Biochemist: The target is MraZ, a bacterial transcriptional regulator. Its sequence is: MYNRVKESGRKWEMKFFGTYYHNLDAKGRLVVPARFREMLKDLKTLYILQGFEGAISIYPPTAYEAELSFLQAQNFKNAEARAYVRTIYASIEELEVDAAGRITLPVRVLRKYDIGSKVIVIGVGDHLEIWDEERYLSYEEKARKNLEGLAAKLQVKDHE

The starting design is a 64-residue minibinder: SEAEIRRLRDMIAMVRKSVREAARDLREAIANGESQRTIDGTRQLLAEFREWLADLQARLAAAQ

The two are predicted to dock like this:
């Protein structure tokens, strides 16, 4: 809901953005931030995929299907593409949102990515990411200090 | 490093709490006569937290 009004005049697609500080409880449960709960309220199933930099990606069904289409389009005869696709598929787990708006992260996932009790949830367009707090803050500091360098790489292809 | 040791200690504290709560849930599930499926699921969860705790403790010992 929060982001729907920013793209006035168009057929709306839900967008996730912002940074939220949260804690996991002893069973690995996280209350989805209220802003994201409204966007997810009619959905029962989300999908965990391996993210980059040690983050977990959480996909709603539509974004998940788009990601599967991308994976299915990769050239499986290329060894590196095959390794990537297999790694992502092997990481996929279903995740349910309970009646209280909580998600439970499996212990295997928390252990695999070394996610402690302090977490950060960020919106990254069509999906969410969950990070261990300390790792996110370290990563974000480096990215923020190099923001102009990162942006320059993106704009190079816009002028061809 | 000192930051890694501190982080491991914090995670150990978290997972110890998870082990205690899972162990309590298992005892209560048995005492309440819950289904075998529920009891087995709770036992599996406890085992997973215990394995994670052991892993963290080993990593802390190696880092010291």
């Amino acid at each position: 809901m929060y982001n729907r009004v920013k793209e006035s005049g168009r057929k709306w697609e839900m967008k996730f953005f912002g940074t939220y500080y949260h804690n996991l409880d002893a069973k690995g449960r996280l209350v989805v931030p209220a802003r994201f709960r409204e966007m997810l309220k009619d959905l029962k199933t989300l999908y965990i995929l391996q993210g980059f930099e040690g983050a977990i990606s959480i996909y709603p069904p539509t974004a998940y299907e788009a990601e599967l289409s991308f994976l299915q389009a990769q050239n499986f005869k290329n060894a590196e593409a095959r390794a990537y696709v297999r790694t992502i598929y092997a990481s996929i787990e279903e995740l349910e949102v309970d009646a209280a708006g909580r998600i439970t992260l499996p212990v295997r996932v928390l252990r695999k990515y070394d996610i402690g009790s302090k977490v950060i949830v960020i919106g990254v367009g069509d999906h969410l990411e969950i990070w261990d707090e300390e790792r996110y803050l370290s990563y974000e500091e480096k990215a923020r200090k190099n923001l102009e360098g990162l942006a320059a790489k993106l704009q190079v292809k816009d002028h061809e | 490093s000192e930051a890694e040791i501190r982080r491991l200690r914090d995670m150990i504290a978290m997972v110890r709490k998870s082990v205690r709560e899972a162990a309590r849930d298992l005892r209560e599930a048995i005492a309440n006569g819950e289904s075998q499926r529920t009891i087995d699921g709770t036992r599996q969860l406890l085992a997973e937290f215990r394995e994670w705790l052991a892993d963290l403790q080993a990593r802390l010992a190696a880092a010291q």

Where does it sit?

Structural biologist: All structures and binding effects here are computed, not measured. The binder's two helices cover the target loops L24 to K27 and D114 to S117, along with the target's helical V107, L110 and R111. Binder arginines also reach the target's acidic D114, D132 and E134.

Biochemist: The first step makes M14F, E28R and W52H. What happens?

Structural biologist: A large predicted gain, making this the running best. On helix 1, M14 lies against target G116 and S117, whereas F14 reaches target L24, D25 and S117, so its ring may help by spanning both loops. On helix 2, H52 keeps tryptophan's contact with target R111 and trades L110 for V107. R28, like E28, has no stable partner. No mutation earns the credit alone.

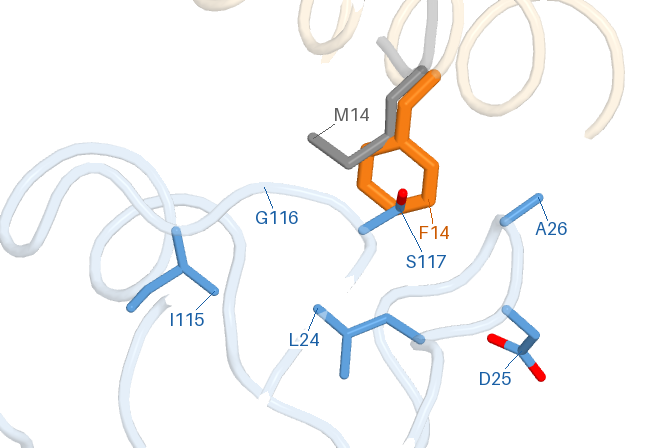
M14F beside target L24, D25, G116 and S117, with the old side chain gray, the new one orange and target residues blue. Dashes in these pictures mark polar contacts in a single prediction; the description keeps to bonds found in a majority of the models.

Biochemist: What about M11L, F14M and F49Y?

Structural biologist: That is a predicted loss. M14 gives up target L24 and D25, L11 loses target G116, and Y49 loses target K27. Binder R7 also drops its salt bridge to target D114. A looser hold on the target's L24 loop may be responsible.

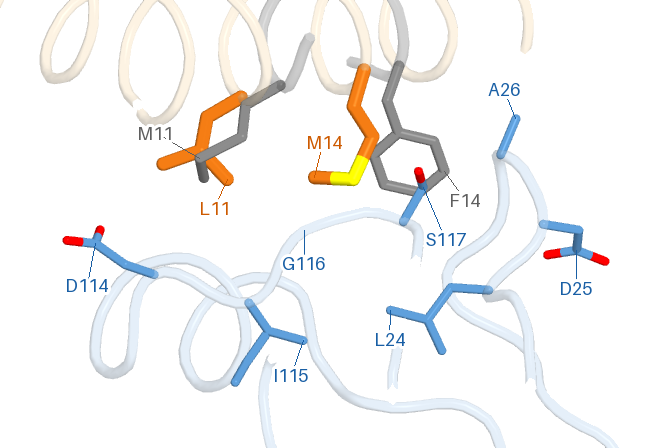
F14M and M11L near target L24, D25, D114 and S117.

Biochemist: And M11Q, D25P and E48K?

Structural biologist: The predicted loss is large, and the binder cannot be placed reliably. In the running best, binder D25 pairs with target K27, M11 rests on target D114 and G116, and E48 meets target V107. Proline removes that pairing charge and may distort helix 1, but any of these mutations could contribute.

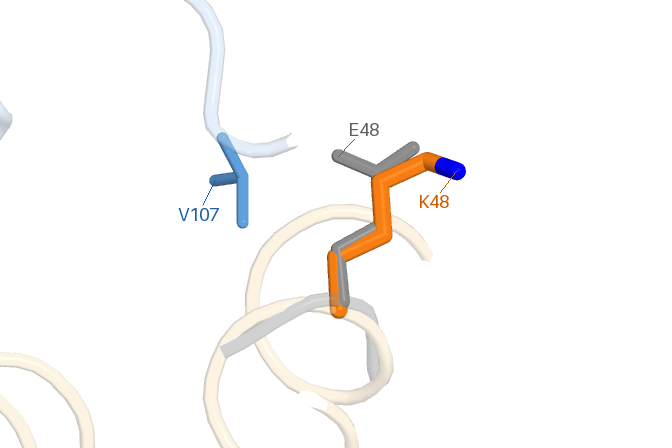
E48K near target V107, overlaid on the earlier design's pose.

Biochemist: How do M11L, F14N and H52Y fare?

Structural biologist: They bring a predicted loss. N14 hydrogen-bonds to target S117, and Y52 to the backbone of target L110 and I115. However, position 14 leaves target L24 and D25, binder R7 loses its D132 salt bridge and D114 backbone bond to the target, and binder S18 releases target A26. The new hydrogen bonds apparently fail to compensate.

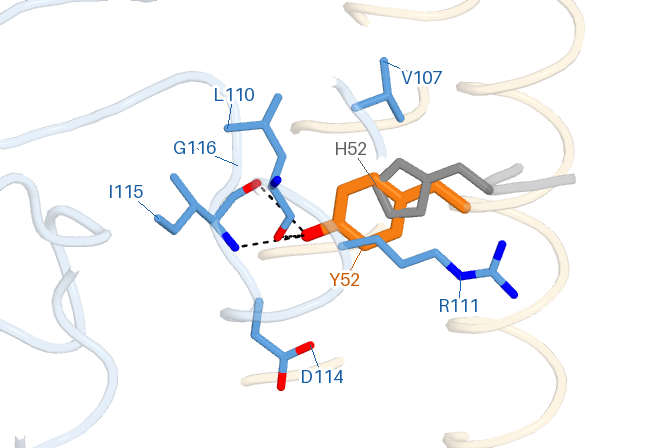
H52Y among target V107, L110, R111 and I115.

Biochemist: What does S18G do alone?

Structural biologist: Predicted binding is essentially unchanged. Glycine gives up serine's hydrogen bond to the backbone of target A26, so that bond looks dispensable. Binder F14 meanwhile exchanges target D25 for L110.

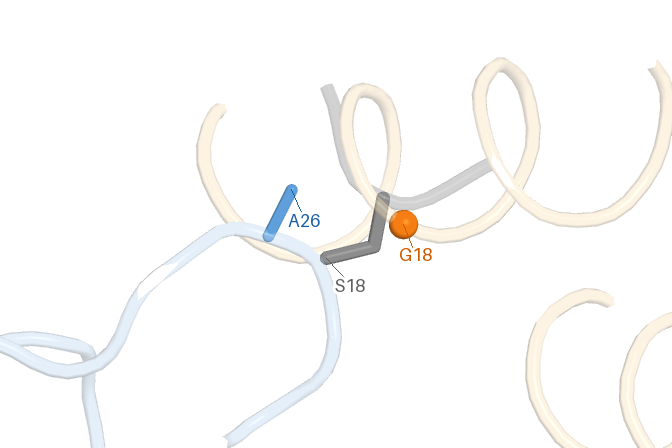
S18G beside target A26.

Biochemist: Suppose S18G comes with F14M and H52Y?

Structural biologist: Then there is a large predicted loss. M14 keeps only target S117, G18 just grazes target A26, and Y52 has histidine's partners, target V107 and R111. Since S18G is neutral alone, suspicion falls on the missing ring at 14, the bulkier ring at 52, or the combination.

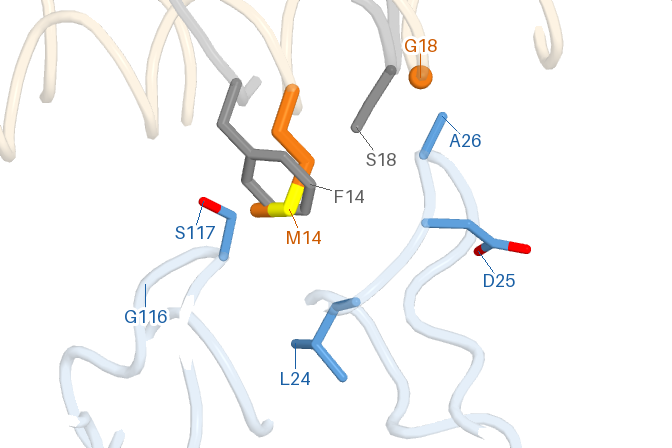
F14M and S18G near target L24, D25, A26 and S117.

Biochemist: What follows from R7K, F14A and K17E?

Structural biologist: A large predicted loss, with no dependable placement. Beforehand, R7 pairs with target D114, D132 and E134, while K17 brushes target A26. Lysine preserves the charge at 7, but alanine is too short to span the loops as F14 does, which is one plausible cause.

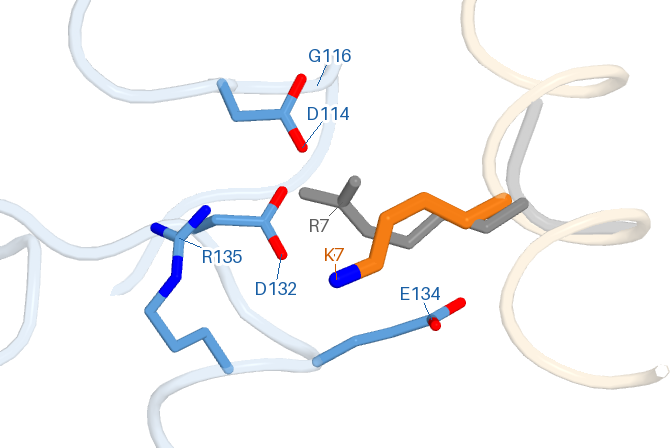
R7K near target D114, D132 and E134, overlaid on the earlier pose.

Biochemist: And the binder mutations D25W, E51D and H52D?

Structural biologist: These also give a large predicted loss, leaving the new contacts uncertain. Tryptophan cannot replace the salt bridge to target K27. Aspartate shortens the side chain at 51 that pairs with target R111, and at 52 it puts a charge where a ring covered the target's nonpolar V107. Each could hurt.

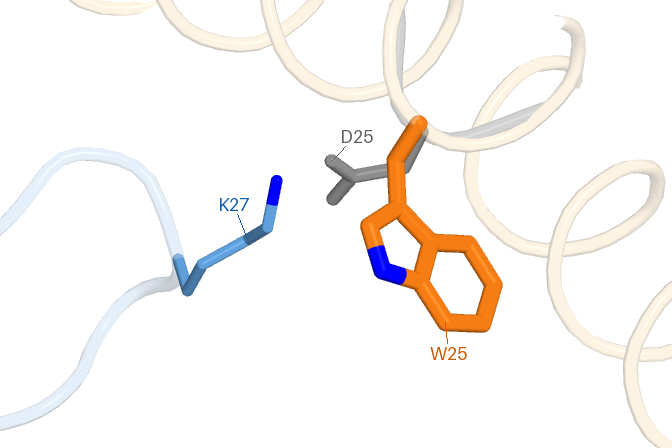
Binder D25W near target K27, overlaid on the earlier pose.

Biochemist: What about E48M by itself?

Structural biologist: That single mutation causes a large predicted loss, and no convincing complex emerges. E48 lies against target V107, which methionine ought to suit, so the contact doesn't explain it. Glutamate's charge or polarity may matter.

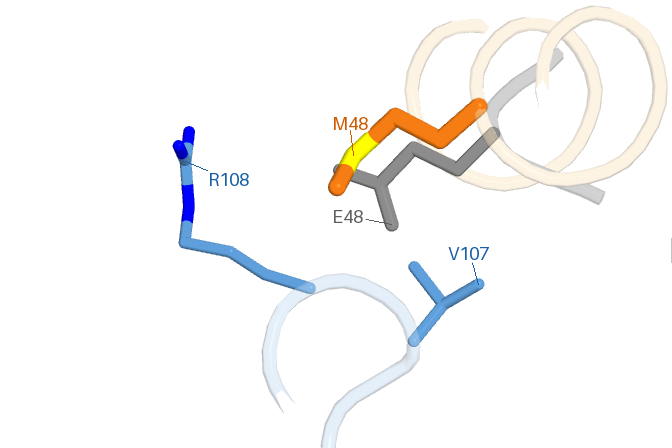
E48M near target V107 and R108.

Biochemist: How does the step with R7G, M11H and S18V go?

Structural biologist: It ends in a large predicted loss and an unresolved binding mode. Glycine removes R7's salt bridges to the target's acidic patch and may loosen helix 1. Histidine puts a polar ring where M11 meets target D114 and G116, and branched valine might crowd target A26.

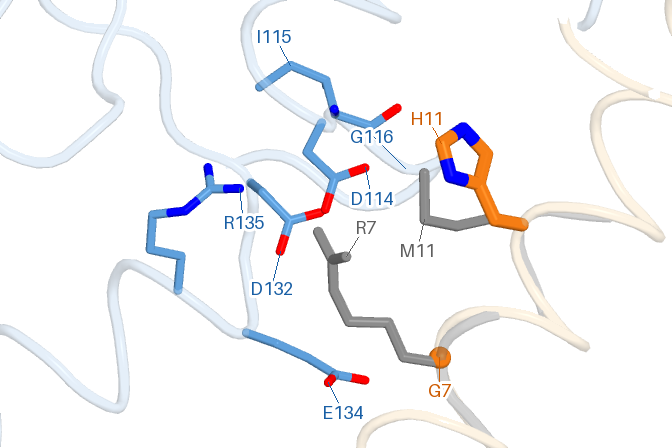
R7G and M11H near target D114, G116, D132 and E134, overlaid on the earlier pose.

Biochemist: And E21D, H52E and D55E?

Structural biologist: Again the predicted loss is large, with no trustworthy pose. Binder E21 reaches target A26 and K27, which aspartate may be too short to do, while binder D55 only skims target R111. Both variants with an acid at 52 fare poorly despite that nearby arginine, hinting that ring packing matters more there than charge pairing, though neither isolates it.

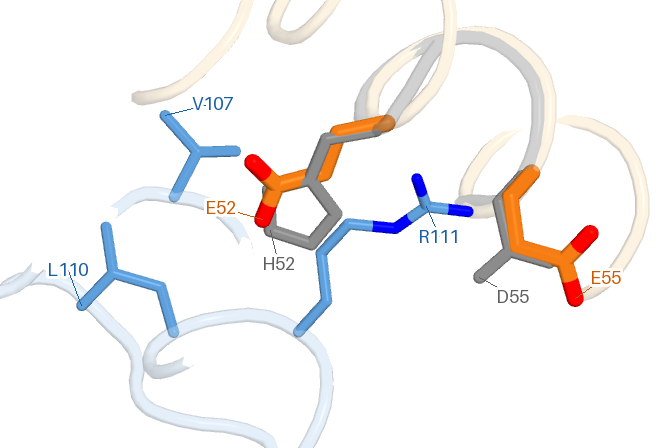
H52E and D55E near target V107, L110 and R111, overlaid on the earlier pose.

Biochemist: What of R7N, E21Q and E48L?

Structural biologist: They produce a large predicted loss, and the binder's position is unclear. R7N and E21Q remove charges that pair with the target's acidic patch and K27, respectively. E48L puts another hydrophobic residue by target V107 and, judging from E48M, might suffice to explain the result.

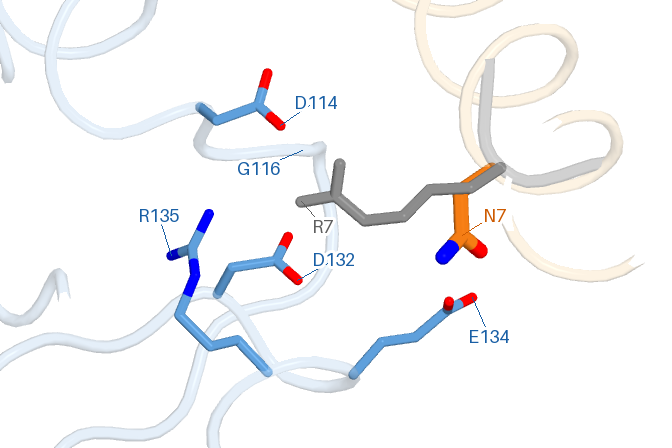
R7N near target D114, D132 and E134, overlaid on the earlier pose.

Biochemist: What does M11L do alone?

Structural biologist: It gives a predicted gain and joins the running best. L11 stays against target D114 but leaves G116, and binder R7 loses its salt bridge to target D114, so the contacts offer no clear reason. Perhaps the less flexible leucine settles more readily. The earlier losses involving M11L probably reflect its companions.

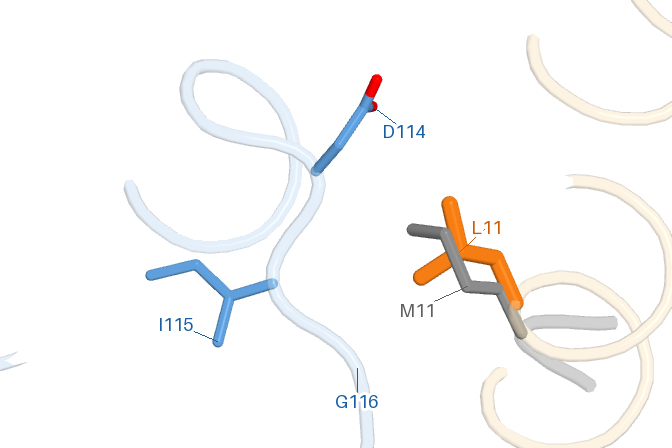
M11L beside target D114, I115 and G116.

Biochemist: From there, what about K17R, E21R and F49E?

Structural biologist: A large predicted loss results, without a reliable placement. K17 and E21 both touch target A26, and F49 covers target V107. Glutamate at 49 would replace hydrophobic packing with a charge, while arginine at 21 may repel target K27.

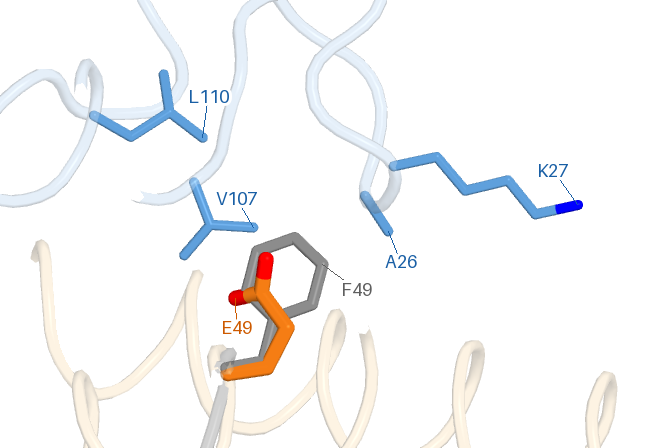
F49E near target K27, V107 and L110, overlaid on the earlier pose.

Biochemist: And R7K, S18G and A22S?

Structural biologist: This step is a predicted gain, and all three carry forward. In the running best, R7 by now only grazes target E134, whereas K7 forms a salt bridge with target D132. G18 gives up the bond to target A26, and position 22 has no lasting contact either way. Binder D55 settles against target R111, while F14 leaves target D25. The lysine pairing is a plausible cause, though not isolated.

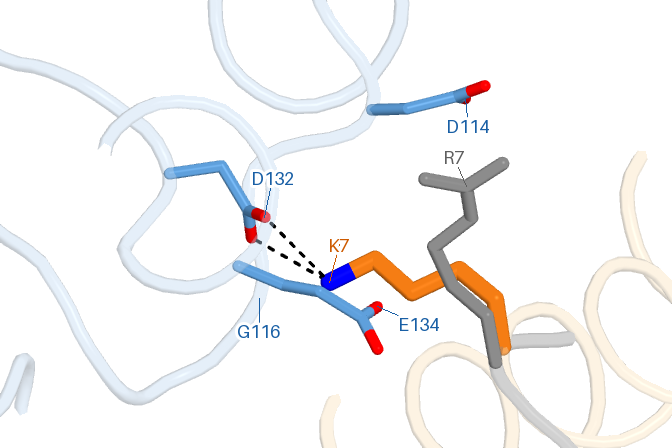
R7K near target D114, D132 and E134.

Biochemist: What do S1N, K17G and R24E do?

Structural biologist: Predicted binding holds about level, so the running best stays. Binder positions 1 and 24 have no consistent partner before or after, and glycine at 17, like lysine, scarcely reaches target A26.

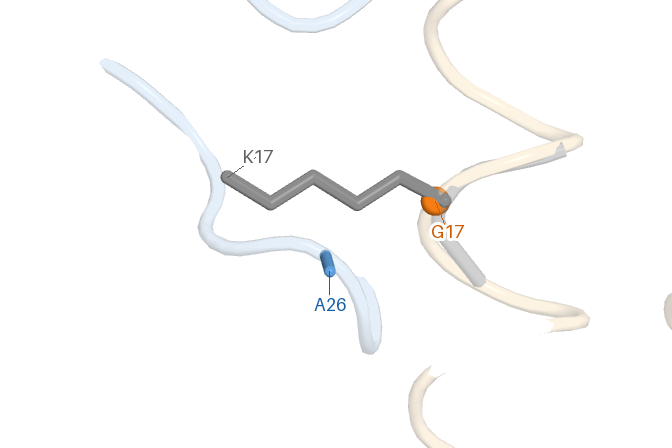
K17G beside target A26.

Biochemist: Which design comes out best overall?

Structural biologist: The one carrying R7K, M11L, M14F, S18G, A22S, E28R and W52H, a large predicted gain over the start with a confidently modelled interface: SEAEIRKLRDLIAFVRKGVRESARDLRRAIANGESQRTIDGTRQLLAEFREHLADLQARLAAAQ

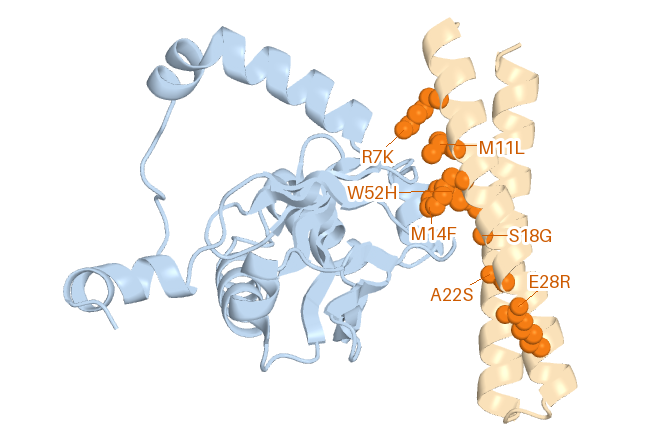
The final complex, with the target pale blue, the binder pale orange and side chains that differ from the start as orange spheres.

Biochemist: So what does this target want from a binder?

Structural biologist: On helix 1, the predictions favor phenylalanine at 14, spanning target L24, G116 and S117, and leucine at 11 against target D114. On helix 2, they favor glutamate at 48 and the rings of F49 and H52 around target V107, with H52 also meeting target R111. Complementary charges surround this core: binder R6, K7, D25 and R59 pair with target E134, D132, K27 and D114, respectively. Binder positions 1, 17 and 24 look tolerant, and 18 accepts glycine.

They disfavor methionine at binder position 48. Less certainly, because those mutations come in groups, they also disfavor losing the ring at 14, acids at 49 or 52, and removing the charge at 7, 21 or 25.